Mutations in a minibinder against a DUF3168 domain-containing protein

The surface covered by the binder lay mainly on helices of the target, a DUF3168 domain-containing protein from unclassified Acidithiobacillales, and extended to nearby loops and a strand.

Target sequence: MTLEEAIRGVLIASGAVGVRIEQRINPVGEAVDRELPAIVYERISGPHDYTSDGDAGHYVVRLQLTCLADNYDDAVGLALMVKTVLTSYVGQVENITIQHIAIDNELDLPIGRADNEQSMAFGRVLDIIVWHT

Starting binder, 93 residues: NNKKSGKKLSLEEKVERIKQVLENAIITAKQFIKTGPLLTEYYIPKIEEAAGESEEAVKEAVKRFIKQLKLLAKSVKKFVKKMIKEIEEILAQ

Folding the sequences together gives this model.
Amino acid sequence: MTLEEAIRGVLIASGAVGVRIEQRINPVGEAVDRELPAIVYERISGPHDYTSDGDAGHYVVRLQLTCLADNYDDAVGLALMVKTVLTSYVGQVENITIQHIAIDNELDLPIGRADNEQSMAFGRVLDIIVWHT
Amino acid sequence: NNKKSGKKLSLEEKVERIKQVLENAIITAKQFIKTGPLLTEYYIPKIEEAAGESEEAVKEAVKRFIKQLKLLAKSVKKFVKKMIKEIEEILAQ
Repeated sequence: MTLEEAIRGVLIASGAVGVRIEQRINPVGEAVDRELPAIVYERISGPHDYTSDGDAGHYVVRLQLTCLADNYDDAVGLALMVKTVLTSYVGQVENITIQHIAIDNELDLPIGRADNEQSMAFGRVLDIIVWHT
Repeated sequence: NNKKSGKKLSLEEKVERIKQVLENAIITAKQFIKTGPLLTEYYIPKIEEAAGESEEAVKEAVKRFIKQLKLLAKSVKKFVKKMIKEIEEILAQ
């Protein structure tokens, strides 16, 4: 399984996030139902990221999570719940051991009409860094 | 007799599954409690900034904070209902 799939699983299984979004966590660019609230994720490629000790499959990965809702306050609230769940989490998902998650940056996503002129969505973007084996 | 159907669980299996539900509930409760400080860290500076602008700006910022507390309470209630249902389903097997 990929780290993204493990993070998706942590969020879906969490009581705090899962009750709001149910199963609506998907990779950016997938053709999915636009029901809100939802989360989209994308791996952010940095320069060669796993330099912690360089052996035994230690990895440092940067992910972008976009928390989407039909109003600004709900997008903020979802992002706060996601931060709580992720920064509280240390554990194992199948064969991936998550050692640490940090919130690197947080910003509002300007919501245009690129998605749908009848569907207004507000986004709050979390850039996270995950240390894992 | 606990093995007569494909979905029958022994009492020991039921207890183990309920234990897992309760362990997840404790983790989730801790996450809900930790959300409070994050809400204050986000909203207190906005309320302070609004105090430099107008009373109406303060009122608006406080309203938005209260909305987040209501949303948190709703999430807690929904989670408790889900947990109770899970336990009832385990006991019925």

All structures and binding effects described here were predicted by a model, and experiments might show something different. Each trial introduced mutations into the reference, meaning the best binder so far. The first reference was the starting design, which could not be placed reliably on the target.

Trial 1. S75N, in the binder's second helix, ranked lower than the reference. A small hydroxyl side chain became a larger neutral amide, but neither design had a dependable binding mode, so contacts could not explain the drop.

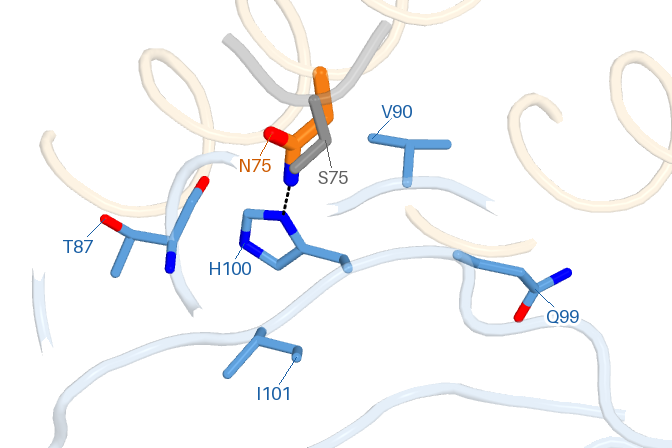
S75N near target T87, V90 and H100, with the old binder overlaid on the new pose, the old side chain in gray, the new one in orange and target residues in blue. Dashes in these pictures mark polar contacts in a single prediction; a bond that most other predictions lack is treated as absent in the text.

Trial 2. Q31L, in the first helix, was expected to hurt binding. Exchanging a polar amide for a hydrophobic side chain left the binder's placement uncertain, with no contacts to interpret.

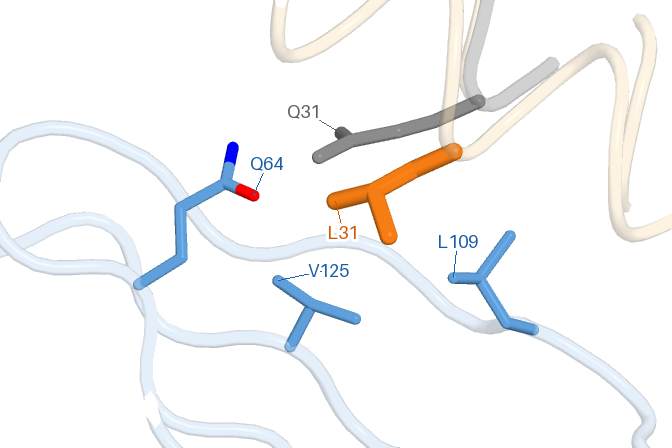
Q31L near target Q64, L109 and V125, with the old binder overlaid on the new pose.

Trial 3. Y42H, K78Q and F79L together were predicted to weaken binding. They put a smaller ring in the first helix and removed a positive charge and an aromatic ring from the second. No trustworthy interface emerged, and their effects could not be separated.

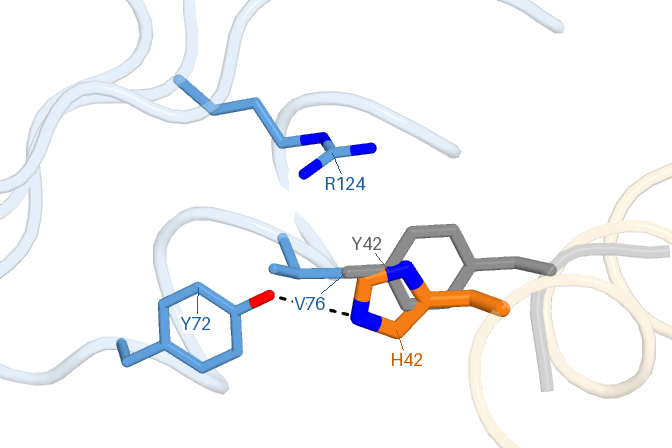
Y42H with target Y72, V76 and R124.

Trial 4. Q68D ranked lower. It gave the second helix a shorter, negatively charged side chain, but the complex remained too uncertain to show why this was unfavorable.

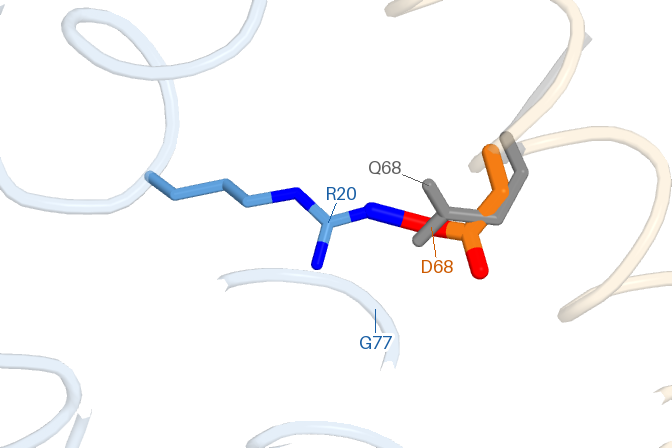
Q68D near target R20 and G77, with the old binder overlaid on the new pose.

Trial 5. With Y42R, the design was predicted to bind more tightly, and it became the reference. The binder now adopted a defined pose, in which its R42, on the first helix, hydrogen-bonded to target Y72 and rested against target V76. Arginine's long nonpolar stem and hydrogen-bonding tip may have suited this pair well enough to offset the nearby positive charge of target R124.

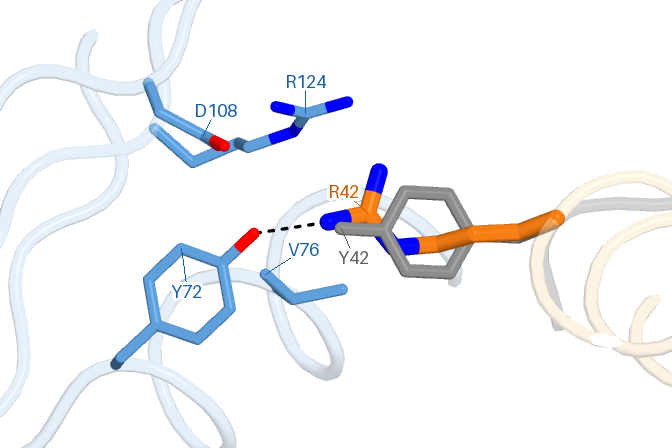
Y42R with target Y72, V76, D108 and R124.

Trial 6. F32M, K34L and L39Q, all in the first helix, ranked far lower. In the reference, binder F32 lay against target A16, binder L39 met target L80, and binder K34 grazed target T84 and S88. The variant lost its defined pose. A polar glutamine facing leucine was one plausible cause, although no mutation was tested alone here.

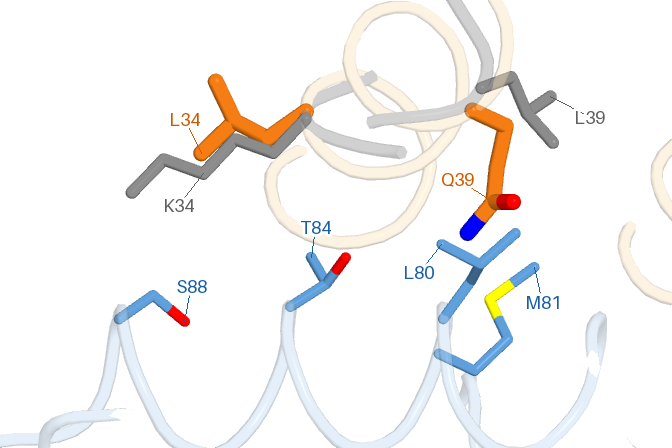
L39Q and K34L overlaid on the earlier pose, with target L80, M81, T84 and S88.

Trial 7. K34H, L38M and K78W were expected to hurt binding greatly. Beyond the light contacts of binder K34, binder L38 had nestled against target L80, K83 and T84, while binder K78 had touched target V19 and hydrogen-bonded to its backbone. The variant could not be placed reliably. A rigid tryptophan may have been a poor substitute for flexible lysine, but both helices changed at once.

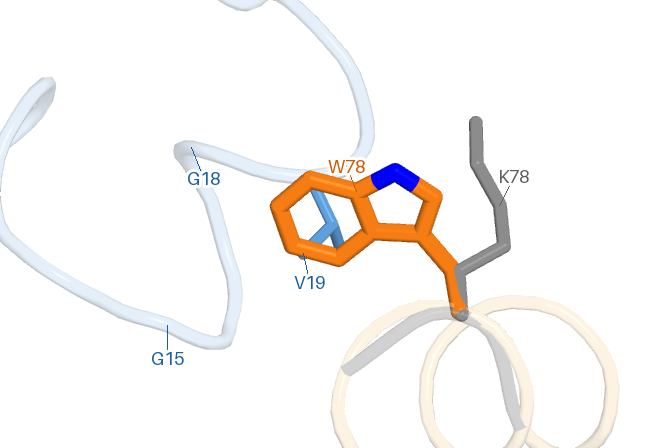
K78W overlaid on the earlier pose, with target G15, G18 and V19.

Trial 8. F32V alone was predicted to bind much more weakly. The phenylalanine had covered target A16, and with valine no dependable pose remained. Because alanine barely projects from the surface, a large binder side chain was probably needed to reach it. Valine's lower helix propensity may have added to the cost.

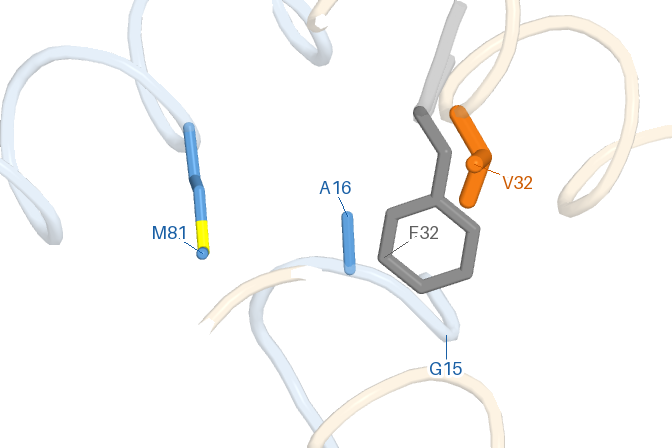
F32V with target G15, A16 and M81.

Trial 9. Y43A ranked far lower. This first-helix tyrosine had only brushed target V76, yet removing its ring left the binder without a settled position. So light a contact did not explain the loss; the ring may have supported neighboring binder side chains.

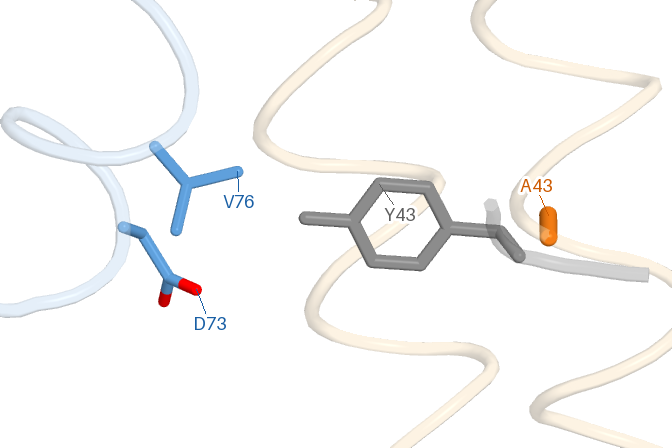
Y43A overlaid on the earlier pose, with target D73 and V76.

Trial 10. S75D was predicted to bind much more tightly and joined Y42R in the reference. Serine had barely reached target V19 and R20, whereas aspartate packed against both and formed a salt bridge with R20. That charge pairing probably drove the gain. Neutral asparagine had not helped here, although it was tried before Y42R. Elsewhere, binder Y43 gained a hydrogen bond to target D73, and binder Q68 traded its bond to the backbone of target D73 for packing against that residue and a hydrogen bond to target D74. Packing was lost between binder Q31 and target A16, and between binder K67 and target D73.

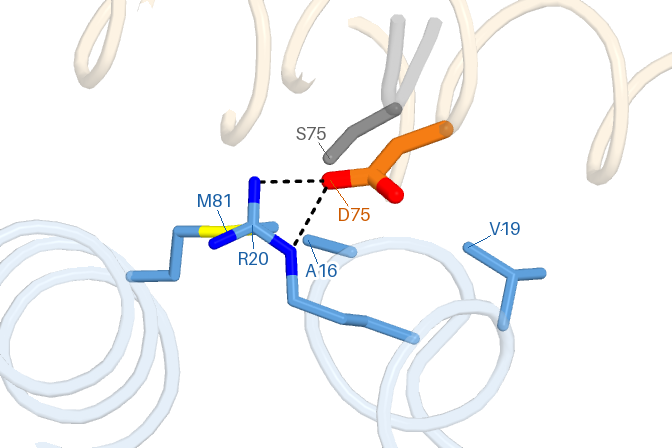
S75D with target A16, V19, R20 and M81.

Trial 11. K67N, in the second helix, was expected to hurt. Lysine's salt bridge with target D74 gave way to a hydrogen bond with target D73, suggesting that asparagine was too short to keep a useful contact with D74. Binder Y43 lost its hydrogen bond to target D73, binder Q68 reverted from packing against that residue to bonding with its backbone, and binder Q31 shifted from target T84 to A16.

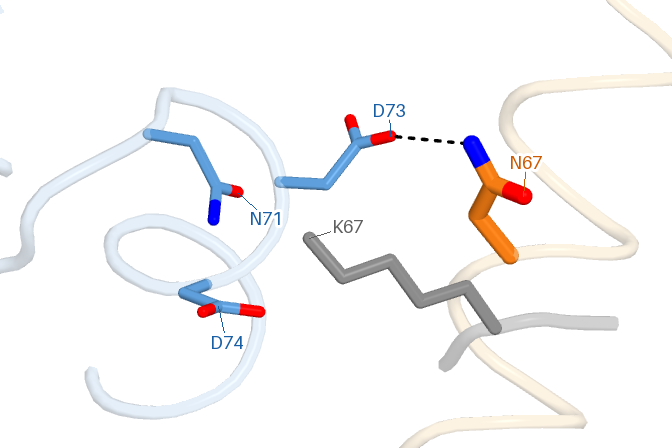
K67N with target N71, D73 and D74.

Trial 12. Q31S, R64K and Q68L together ranked far lower. Binder Q31 had lain against target T84 and V85, binder R64 had formed a salt bridge with target D73, and binder Q68 had engaged target D73 and D74. No reliable pose survived. Leucine's inability to hydrogen-bond to those carboxylates was a possible cause, as was the reduced reach of the other two side chains.

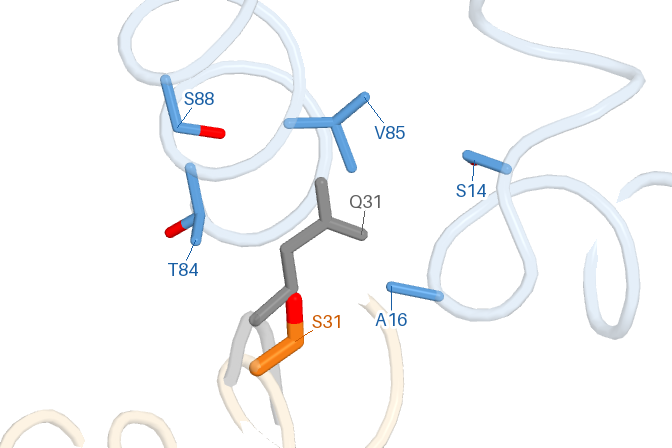
Q31S overlaid on the earlier pose, with target A16, T84, V85 and S88.

Trial 13. K67Y ranked about level with the reference and was not kept. Tyrosine gave up the salt bridge but packed against target D73 and D74 and hydrogen-bonded to D74, so reaching D74 seemed to matter more than carrying a charge. Among other adjustments, binder Q31 again moved toward target A16 and binder Y43 lost its bond to target D73, making these shifts unlikely explanations for the K67N result.

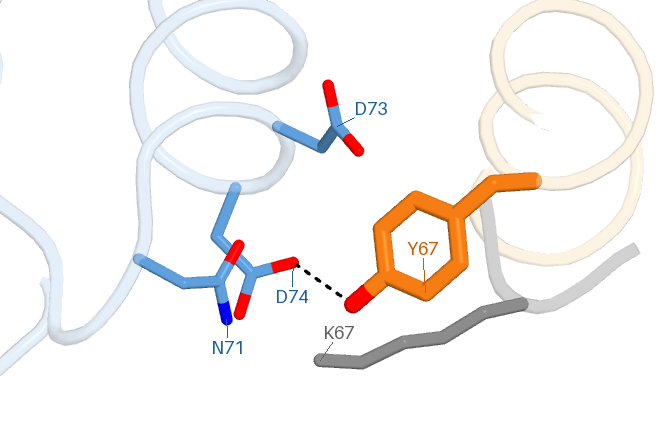
K67Y with target N71, D73 and D74.

Trial 14. K3L, G36L and K67R left predicted binding essentially unchanged and were not carried forward. Arginine preserved the salt bridge with target D74, as might be expected of another long, basic side chain. Binder positions 3, in a loop, and 36, in the first helix, made no persistent target contact before or after.

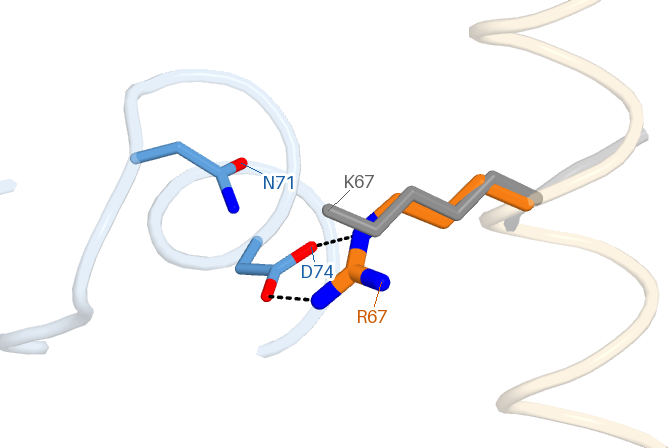
K67R with target N71 and D74.

Trial 15. L71F was expected to hurt substantially. This second-helix leucine had only skimmed target R20 and D74, while phenylalanine pressed against target D73 and D74. The bulky ring may have shielded those carboxylates from water without offering a hydrogen bond. It may also have crowded its neighbors, since target D73 lost its hydrogen bond from binder Y43 and packed against binder K67 instead of Q68.

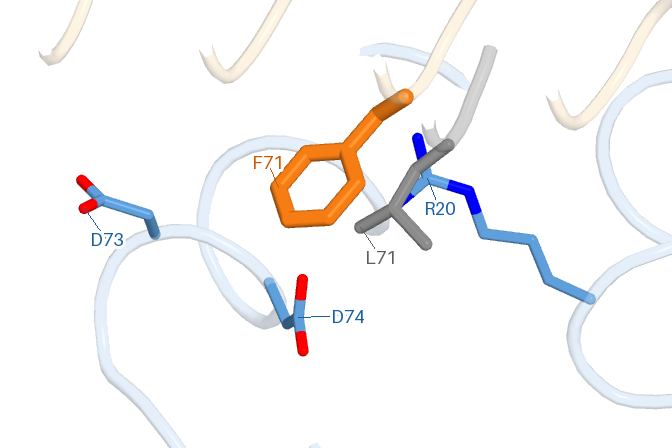
L71F with target R20, D73 and D74.

Trial 16. Q31D, P37I and E86D ranked higher, and all three entered the reference. Binder D31 kept glutamine's contacts with target T84 and V85, binder positions 37 and 86 had no lasting target contact in either design, and binder Y43 lost its hydrogen bond to target D73. The contacts therefore did not explain the gain. Replacing proline may have steadied the first helix, but no variant isolated that mutation.

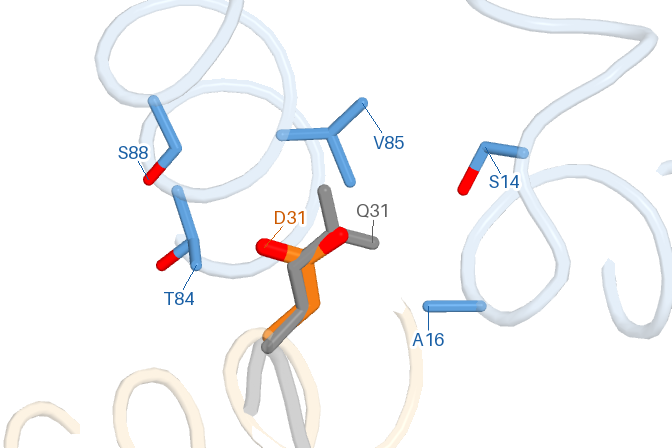
Q31D with target A16, T84, V85 and S88.

The best design overall came from trial 16 and carried Q31D, P37I, Y42R, S75D and E86D. It ranked far higher than the start, and its interface was predicted with confidence.

Final binder: NNKKSGKKLSLEEKVERIKQVLENAIITAKDFIKTGILLTERYIPKIEEAAGESEEAVKEAVKRFIKQLKLLAKDVKKFVKKMIKDIEEILAQ

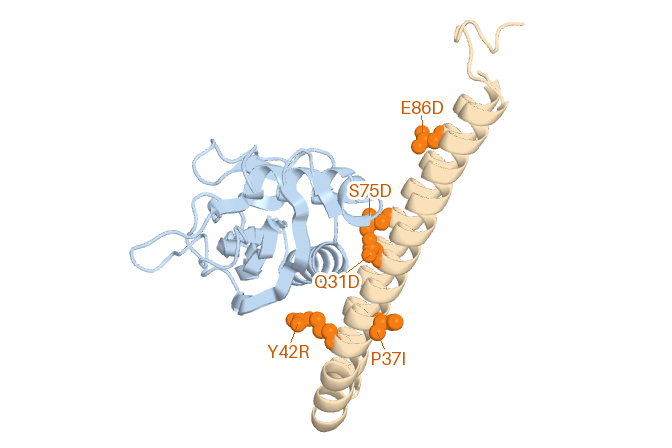
The final complex, with the target in pale blue, the binder in pale orange and side chains that differ from the start as orange spheres.

The predictions favored a binder with one helix covering largely nonpolar target surface and another matching the adjacent charges. On the first helix, they favored a large hydrophobic residue at position 32 against target A16, and arginine at 42 against target V76. Binder L38 and L39 covered target L80, while binder T28, D31, K34 and T35 extended the packing across target G15, M81, T84 and V85. Tyrosine was strongly preferred to alanine at binder position 43, despite its limited contact.

On the second helix, the clearest preference was for aspartate at position 75, opposite target R20, with binder K78 and F79 resting on target V19 and G15. Target D73 and D74 appeared best served by long hydrogen-bond donors: arginine at binder position 64, glutamine at 68, and lysine, arginine or tyrosine at 67. The predictions argued against shrinking binder positions 32, 43 or 67 and against placing a bulky nonpolar ring at 71. The substitutions tried at binder positions 34, 38, 39, 64, 78 and 79 were also disfavored, though only as parts of combined mutations.